Engineer: The surface this antibody Fv covers takes in the N-terminal loop and several helices of its target, an HPt domain-containing protein from Geoalkalibacter.

The target sequence is: MSSNTLPPPVDLTDLIEDLGSQKSVISSLIEQFNIDCPRYVRTLNEAICQKDGAKIEKTAHSMKSLLGIFQALQAYALAEEVEQRGRENKFEGIDALAVELNQEVERVQTYLARF

The starting Fv is: VH: QVQLVQSGAEVKKPGASVKVSCKASGYTFELLNIHWVRQAPGQGLEYMGWILNDNGETNYAQKFQGRVTMTRDTSISTVYMEVRRLRSDDTAVYYCATLGNRNSVWGQGTLVTVSS VL: DIVMTQSPSSLSASVGDRVTITCRASQNVYKNLHWYQHEPGKAPKLLIYAASNLGGGVTSRFSGSGSGTDFTLTISTLQPEDFATYYCLQRFGAITTFGGGTKVDIK

What is that surface like?

Analyst: Numbering sequentially along each chain, it includes a nonpolar stretch at Leu6, Pro7 and Pro8, an acidic run from Asp11 to Asp18, a patch from Gln71 to Leu78, and Tyr111, Arg114 and Phe115 at the C-terminus. Every structure and change in binding we discuss is computed, with nothing measured.

Engineer: What happens with heavy-chain Asn101 to Ser?

Analyst: This CDR-H3 asparagine hydrogen-bonds to target Asp14 through its backbone, and both bonds to and rests against Gln71. The mutant ranks level with the starting design, which remains our reference. Serine keeps hydrogen bonds to both partners, which may explain the tolerance.

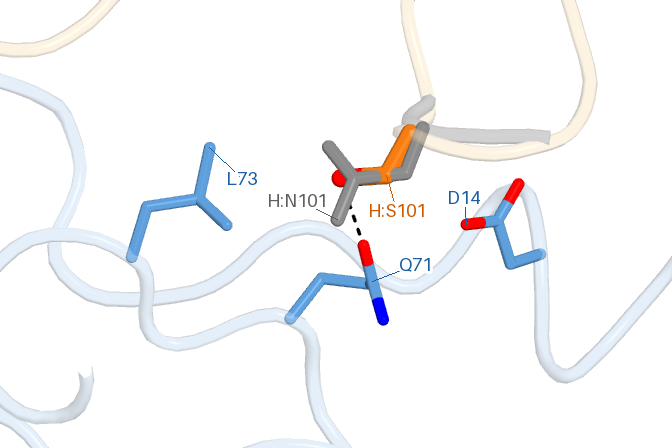
Heavy-chain Asn101 to Ser, with the old side chain gray, the new one orange, and target Asp14, Gln71 and Leu73 blue. In every panel, a dashed line is a polar contact in that particular model; a bond that most other predictions lack is treated as absent in the text.

Engineer: And its neighbor, heavy-chain Arg102 to Asp?

Analyst: Arg102 forms salt bridges with target Asp14 and Asp18, plus a backbone hydrogen bond to Asp14. This mutant ranks lower. The backbone bond survives, but the bridges go and a negative charge now sits beside Asp14, so repulsion is a likely cause.

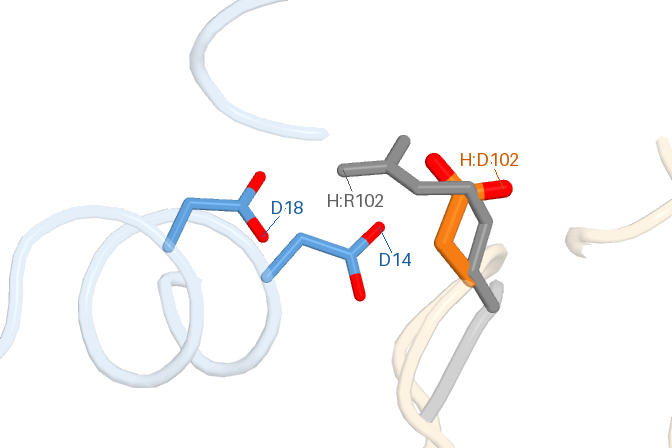
Heavy-chain Arg102 to Asp, with target Asp14 and Asp18.

Engineer: What about heavy-chain Gly100 to Asp with light-chain Gly93 to Glu?

Analyst: Gly100, in CDR-H3, only grazes target Asp11, Thr13, Asp14 and Gln71, while Gly93, in CDR-L3, brushes Pro7. The pair ranks far lower. Asp100 reaches target Gln71 and Leu73 but presses against the similarly charged Asp11, and heavy-chain Asn101 rearranges its contacts. Glu93 finds no lasting partner. Crowding and repulsion are plausible, though the substitutions' effects cannot be separated.

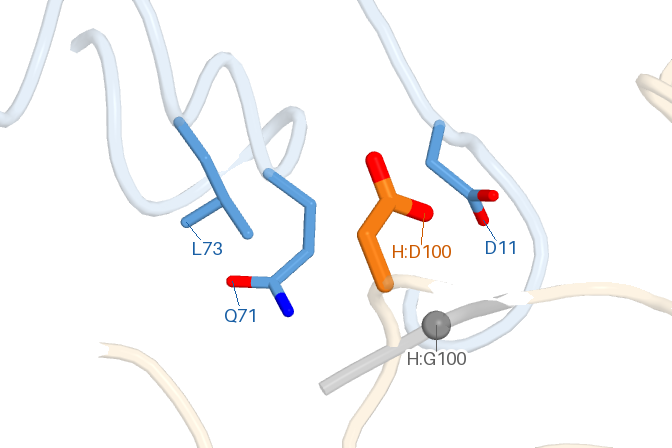
Heavy-chain Gly100 to Asp, with the old binder overlaid on the new pose, beside target Asp11, Gln71 and Leu73.

Engineer: How do light-chain His34 to Leu and Ala94 to Ile fare together?

Analyst: His34, in CDR-L1, just reaches target Leu73, and Ala94, in CDR-L3, rests on Leu6. The mutant ranks below the reference. Leu34 has no stable contact, whereas Ile94 spreads over target Thr5, Leu6 and Pro7, and the heavy chain gains contacts with Glu17 and Asp18. Those gains leave the drop unexplained.

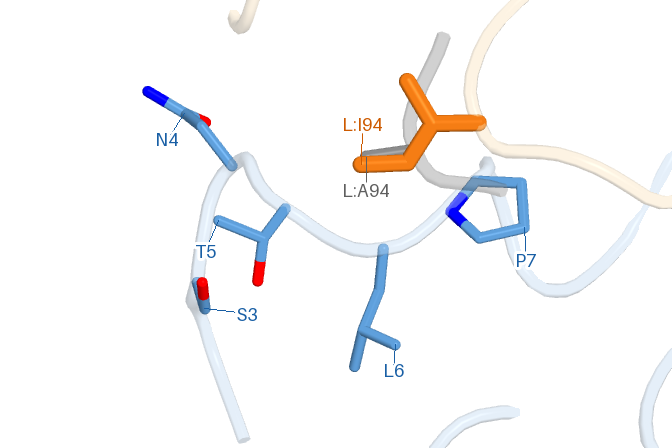
Light-chain Ala94 to Ile, along target Ser3 through Pro7.

Engineer: What does heavy-chain Arg102 to Ser do?

Analyst: It replaces the arginine bridging target Asp14 and Asp18, and the ranking is essentially unchanged, so the reference stays. Serine keeps only the backbone bond to Asp14. The salt bridges therefore look dispensable, suggesting that aspartate's trouble here is its negative charge.

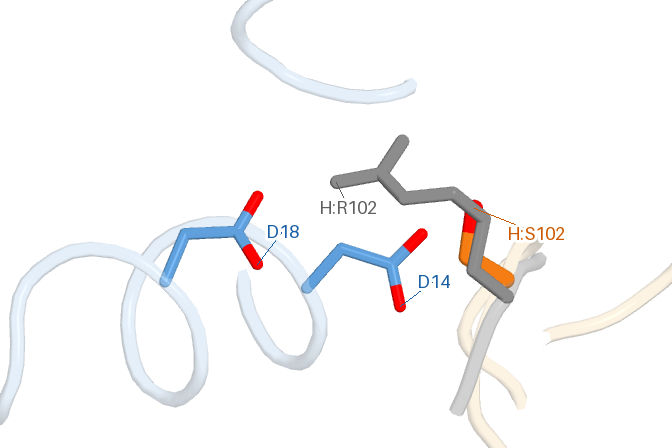
Heavy-chain Arg102 to Ser, with target Asp14 and Asp18.

Engineer: And heavy-chain Gly100 to Lys?

Analyst: This is the glycine skimming target Asp11, Thr13, Asp14 and Gln71. Lysine ranks far lower, and no reliable bound arrangement is predicted. A positive charge might seem suited to this acidic surface, so I infer that the position needs glycine's small size or backbone freedom.

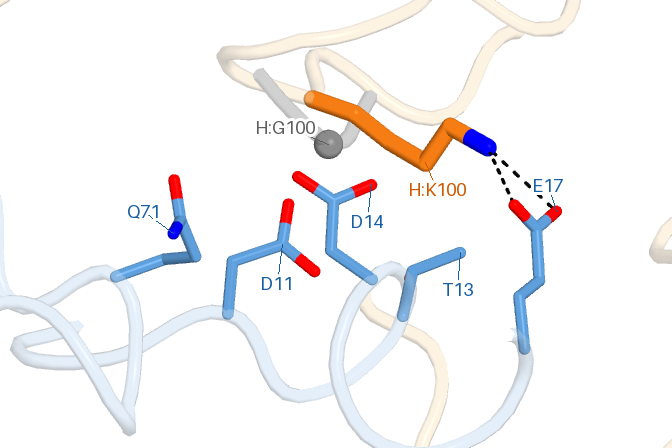
Heavy-chain Gly100 to Lys, with target Asp11, Thr13, Asp14, Glu17 and Gln71.

Engineer: What about heavy-chain Asn55 to Arg?

Analyst: Asn55, in CDR-H2, makes only glancing contact with target Arg114. The mutant ranks higher and becomes the reference. Arg55 lies against Arg114 despite their shared charge, and heavy-chain Asp54 gains contact with target Tyr111. Arginines can stack, and nearby Asp54 may offset the repulsion, so the added packing probably outweighs its cost.

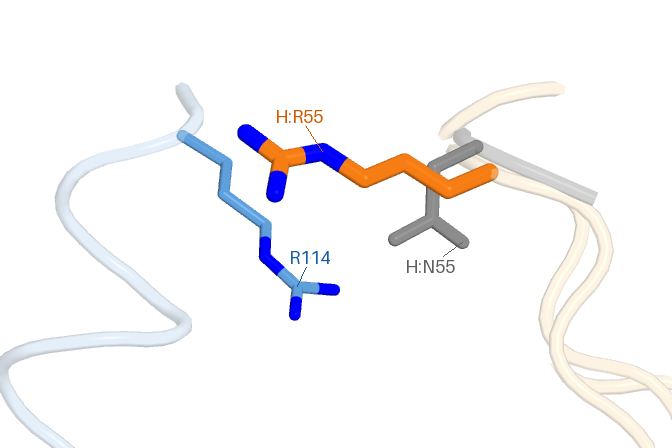
Heavy-chain Asn55 to Arg, beside target Arg114.

Engineer: How about heavy-chain Asn101 to Ser with light-chain Phe92 to Ile?

Analyst: Here Asn101 makes backbone hydrogen bonds to target Asp14 and Gln71 and leans on Gln71, while Phe92, in CDR-L3, meets Gln74. The mutant ranks about even and is not kept. Ser101 still bonds to both partners and Ile92 still meets Gln74, so the interface seems largely preserved.

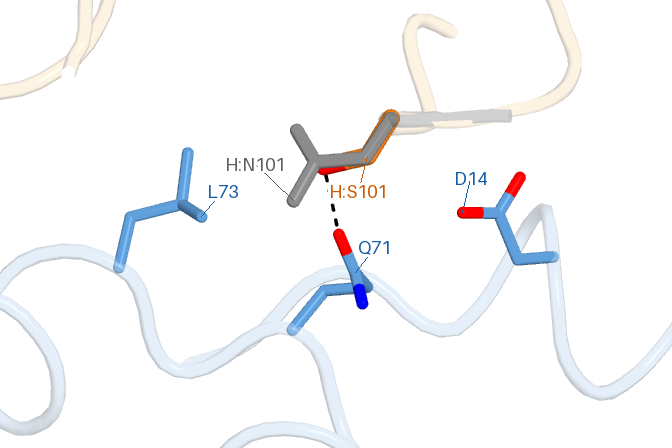
Heavy-chain Asn101 to Ser, near target Asp14, Gln71 and Leu73.

Engineer: And heavy-chain Asn33 to Gln with heavy-chain Arg55 to Asn?

Analyst: Asn33, in CDR-H1, hydrogen-bonds to the backbone of target Val10, and Arg55 lies against Arg114. This ranks alongside the reference, which keeps Arg55. Gln33 holds the Val10 bond and adds contact with target Pro8 and Asp11. Asn55 hydrogen-bonds to Arg114, while heavy-chain Asp54 leaves target Tyr111. Glutamine may be making up for the lost arginine.

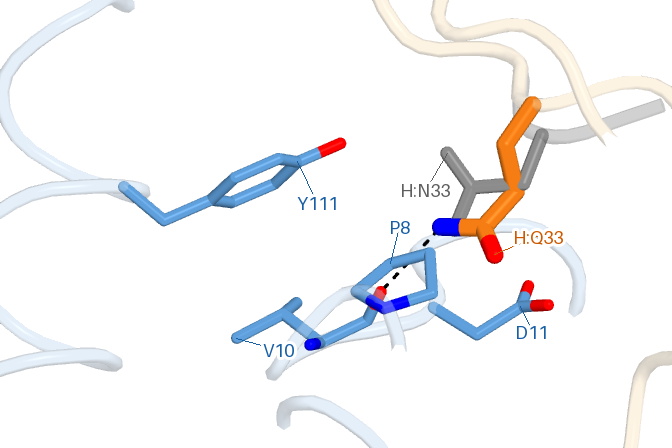
Heavy-chain Asn33 to Gln, with target Pro8, Val10, Asp11 and Tyr111.

Engineer: What comes of heavy-chain Arg55 to Phe and Asn103 to Lys?

Analyst: Arg55 contacts target Arg114. Asn103, in CDR-H3, bonds to target Asp14 through both backbone and side chain and touches Glu17. Together the substitutions rank lower. Phe55 still meets Arg114, and Lys103 trades the side-chain bond to Asp14 for a salt bridge with Asp18. That may be a poor trade, or phenylalanine may be a poor stand-in for arginine.

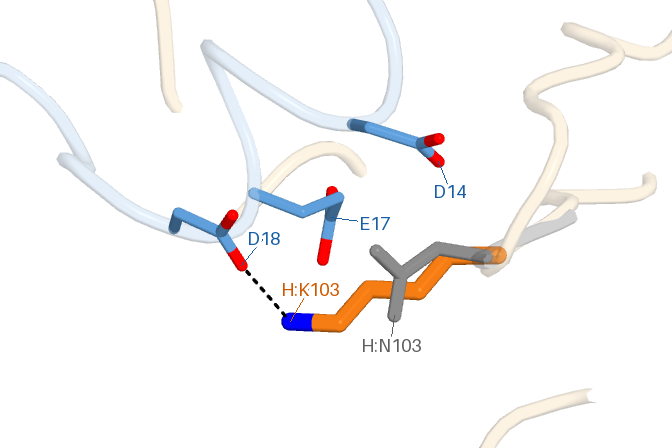
Heavy-chain Asn103 to Lys, with target Asp14, Glu17 and Asp18.

Engineer: And heavy-chain Glu30 to Met with light-chain Ala94 to Ile?

Analyst: In this reference, Glu30 of CDR-H1 only brushes target Phe115, and Ala94 sits against Thr5 and Leu6. The ranking is lower. Both new residues keep those partners, and heavy-chain Tyr27 gains contact with target Lys23, so the contacts offer no clear reason. Both mutants carrying Ile94 rank lower, but neither isolates it.

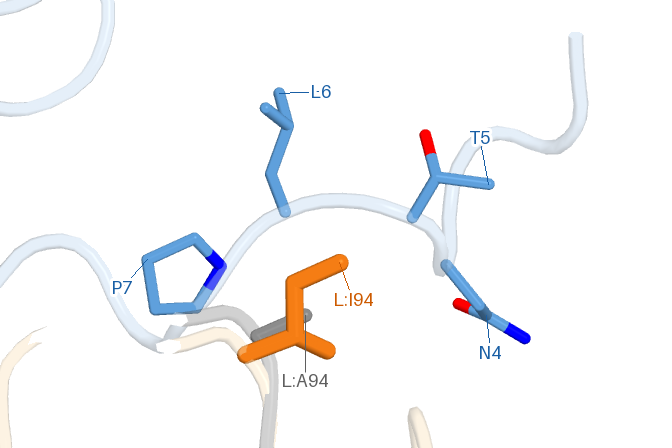
Light-chain Ala94 to Ile, with target Asn4, Thr5, Leu6 and Pro7.

Engineer: What about heavy-chain Tyr27 to Asn and Asn33 to Gln, both in CDR-H1?

Analyst: Tyr27 has no consistent partner in the reference, while Asn33 bonds to target Val10. This pair ranks higher and is carried forward. The Asn27 backbone hydrogen-bonds to target Lys23, whereas Gln33 loses the Val10 bond and merely grazes Pro8 and Asp11. Elsewhere, heavy-chain Leu52 replaces Asp54 against target Tyr111, light-chain Tyr30 bonds to target Glu81, and heavy-chain contacts with target Pro7 and Thr13 are lost. The Lys23 bond may help, but neither substitution can take sole credit.

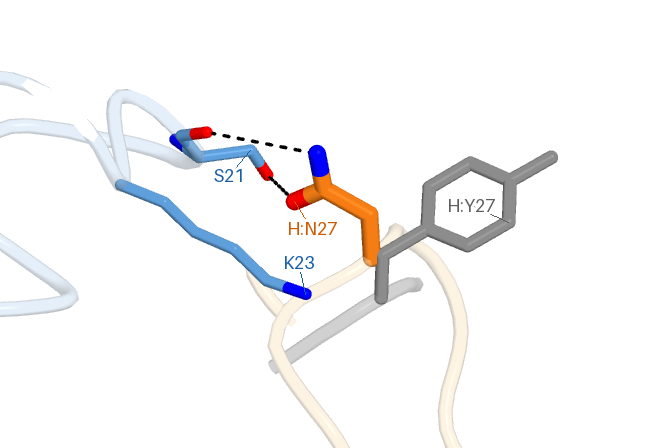
Heavy-chain Tyr27 to Asn, with target Ser21 and Lys23.

Engineer: How does heavy-chain Gln33 to Asn fare with light-chain Phe92 to Trp?

Analyst: Gln33 lightly touches target Pro8 and Asp11. Phe92 now lies against Leu73, Gln74 and Ala77, with a backbone bond to Gln74. The mutant ranks above the reference and replaces it. Asn33 regains the Val10 bond, and Trp92 covers target Gln74, Ala77 and Leu78. Heavy-chain Val2, Trp50 and Asp54 gain contact with target Glu17, Pro7 and Tyr111 respectively, while the recent Leu52 contact and Tyr30 bond disappear. The broader ring and the restored bond could both contribute.

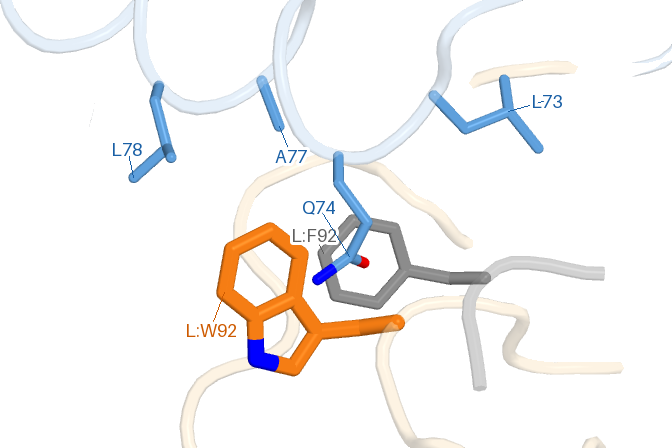
Light-chain Phe92 to Trp, with target Leu73, Gln74, Ala77 and Leu78.

Engineer: And heavy-chain Trp50 to Ile with Arg55 to Glu, both in CDR-H2?

Analyst: Trp50 covers target Pro7 and Pro8, and Arg55 rests on Arg114. This mutant ranks far lower. Ile50 reaches only Pro8, and Glu55 makes no stable contact, despite a charge opposite to Arg114's. Heavy-chain Asp54 shifts its packing from target Phe115 to Arg114, and light-chain Tyr30 leaves target Glu81. Aromatic rings suit prolines, but lost packing at either position could be responsible.

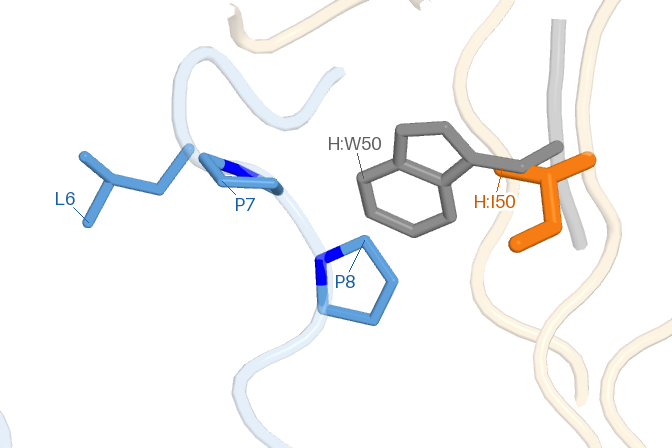
Heavy-chain Trp50 to Ile, with target Leu6, Pro7 and Pro8.

Engineer: What about heavy-chain Asn33 to Gln and Asn103 to Ser?

Analyst: Asn33 bonds to target Val10, while Asn103 bonds to Asp14 and touches Glu17. The combination ranks lower. Gln33 meets Pro8 without the Val10 bond, and Ser103 retains only a side-chain bond to Asp14. Heavy-chain framework residue Val2 loses target Glu17, and Trp50 loses Pro7. The thinner hydrogen bonding may account for the drop.

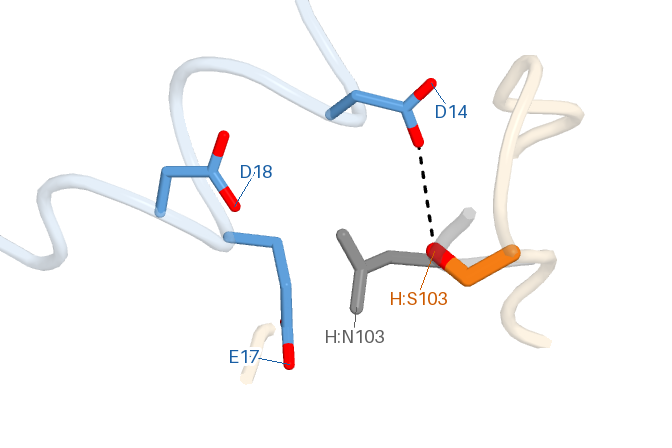
Heavy-chain Asn103 to Ser, with target Asp14, Glu17 and Asp18.

Engineer: Which design ranks highest overall?

Analyst: The one carrying heavy-chain Tyr27 to Asn, heavy-chain Asn55 to Arg and light-chain Phe92 to Trp. It ranks far higher than the start, and its interface is predicted with confidence.

Its sequence is: VH: QVQLVQSGAEVKKPGASVKVSCKASGNTFELLNIHWVRQAPGQGLEYMGWILNDRGETNYAQKFQGRVTMTRDTSISTVYMEVRRLRSDDTAVYYCATLGNRNSVWGQGTLVTVSS VL: DIVMTQSPSSLSASVGDRVTITCRASQNVYKNLHWYQHEPGKAPKLLIYAASNLGGGVTSRFSGSGSGTDFTLTISTLQPEDFATYYCLQRWGAITTFGGGTKVDIK

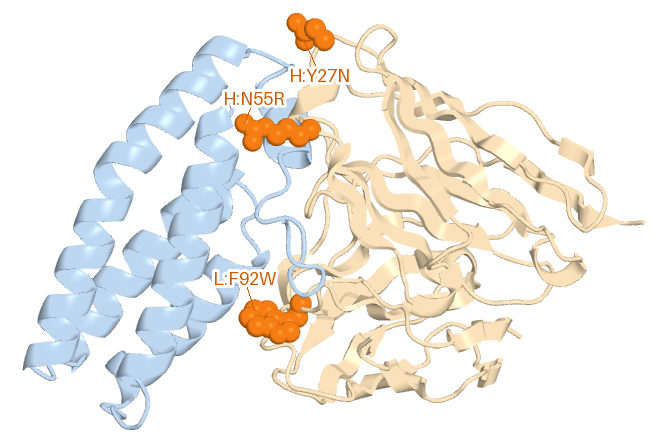
The whole final complex, with the target pale blue, the binder pale orange, and side chains that differ from the start as orange spheres.

Engineer: So what does this target want from a binder?

Analyst: At the target's acidic helix, the predictions favor a CDR-H3 that holds Asp14 through backbone hydrogen bonds. On the heavy chain, that means glycine at 100, asparagine or serine at 101, arginine or serine at 102, and probably asparagine at 103.

Around that loop, they favor heavy-chain Arg55 against target Arg114, the only gain shown by a lone substitution. Paired substitutions lend less direct support to heavy-chain Asn27 and Asn33 as hydrogen-bond partners for target Lys23 and Val10, and to broad aromatics: heavy-chain Trp50 over target Pro7 and Pro8, and light-chain Trp92 over target Gln74, Ala77 and Leu78.

They disfavor a larger, charged residue at heavy-chain 100, an acid at heavy-chain 102 and, tentatively, isoleucine at light-chain 94. On this surface, opposite charges or extra contacts alone are unreliable guides to stronger predicted binding.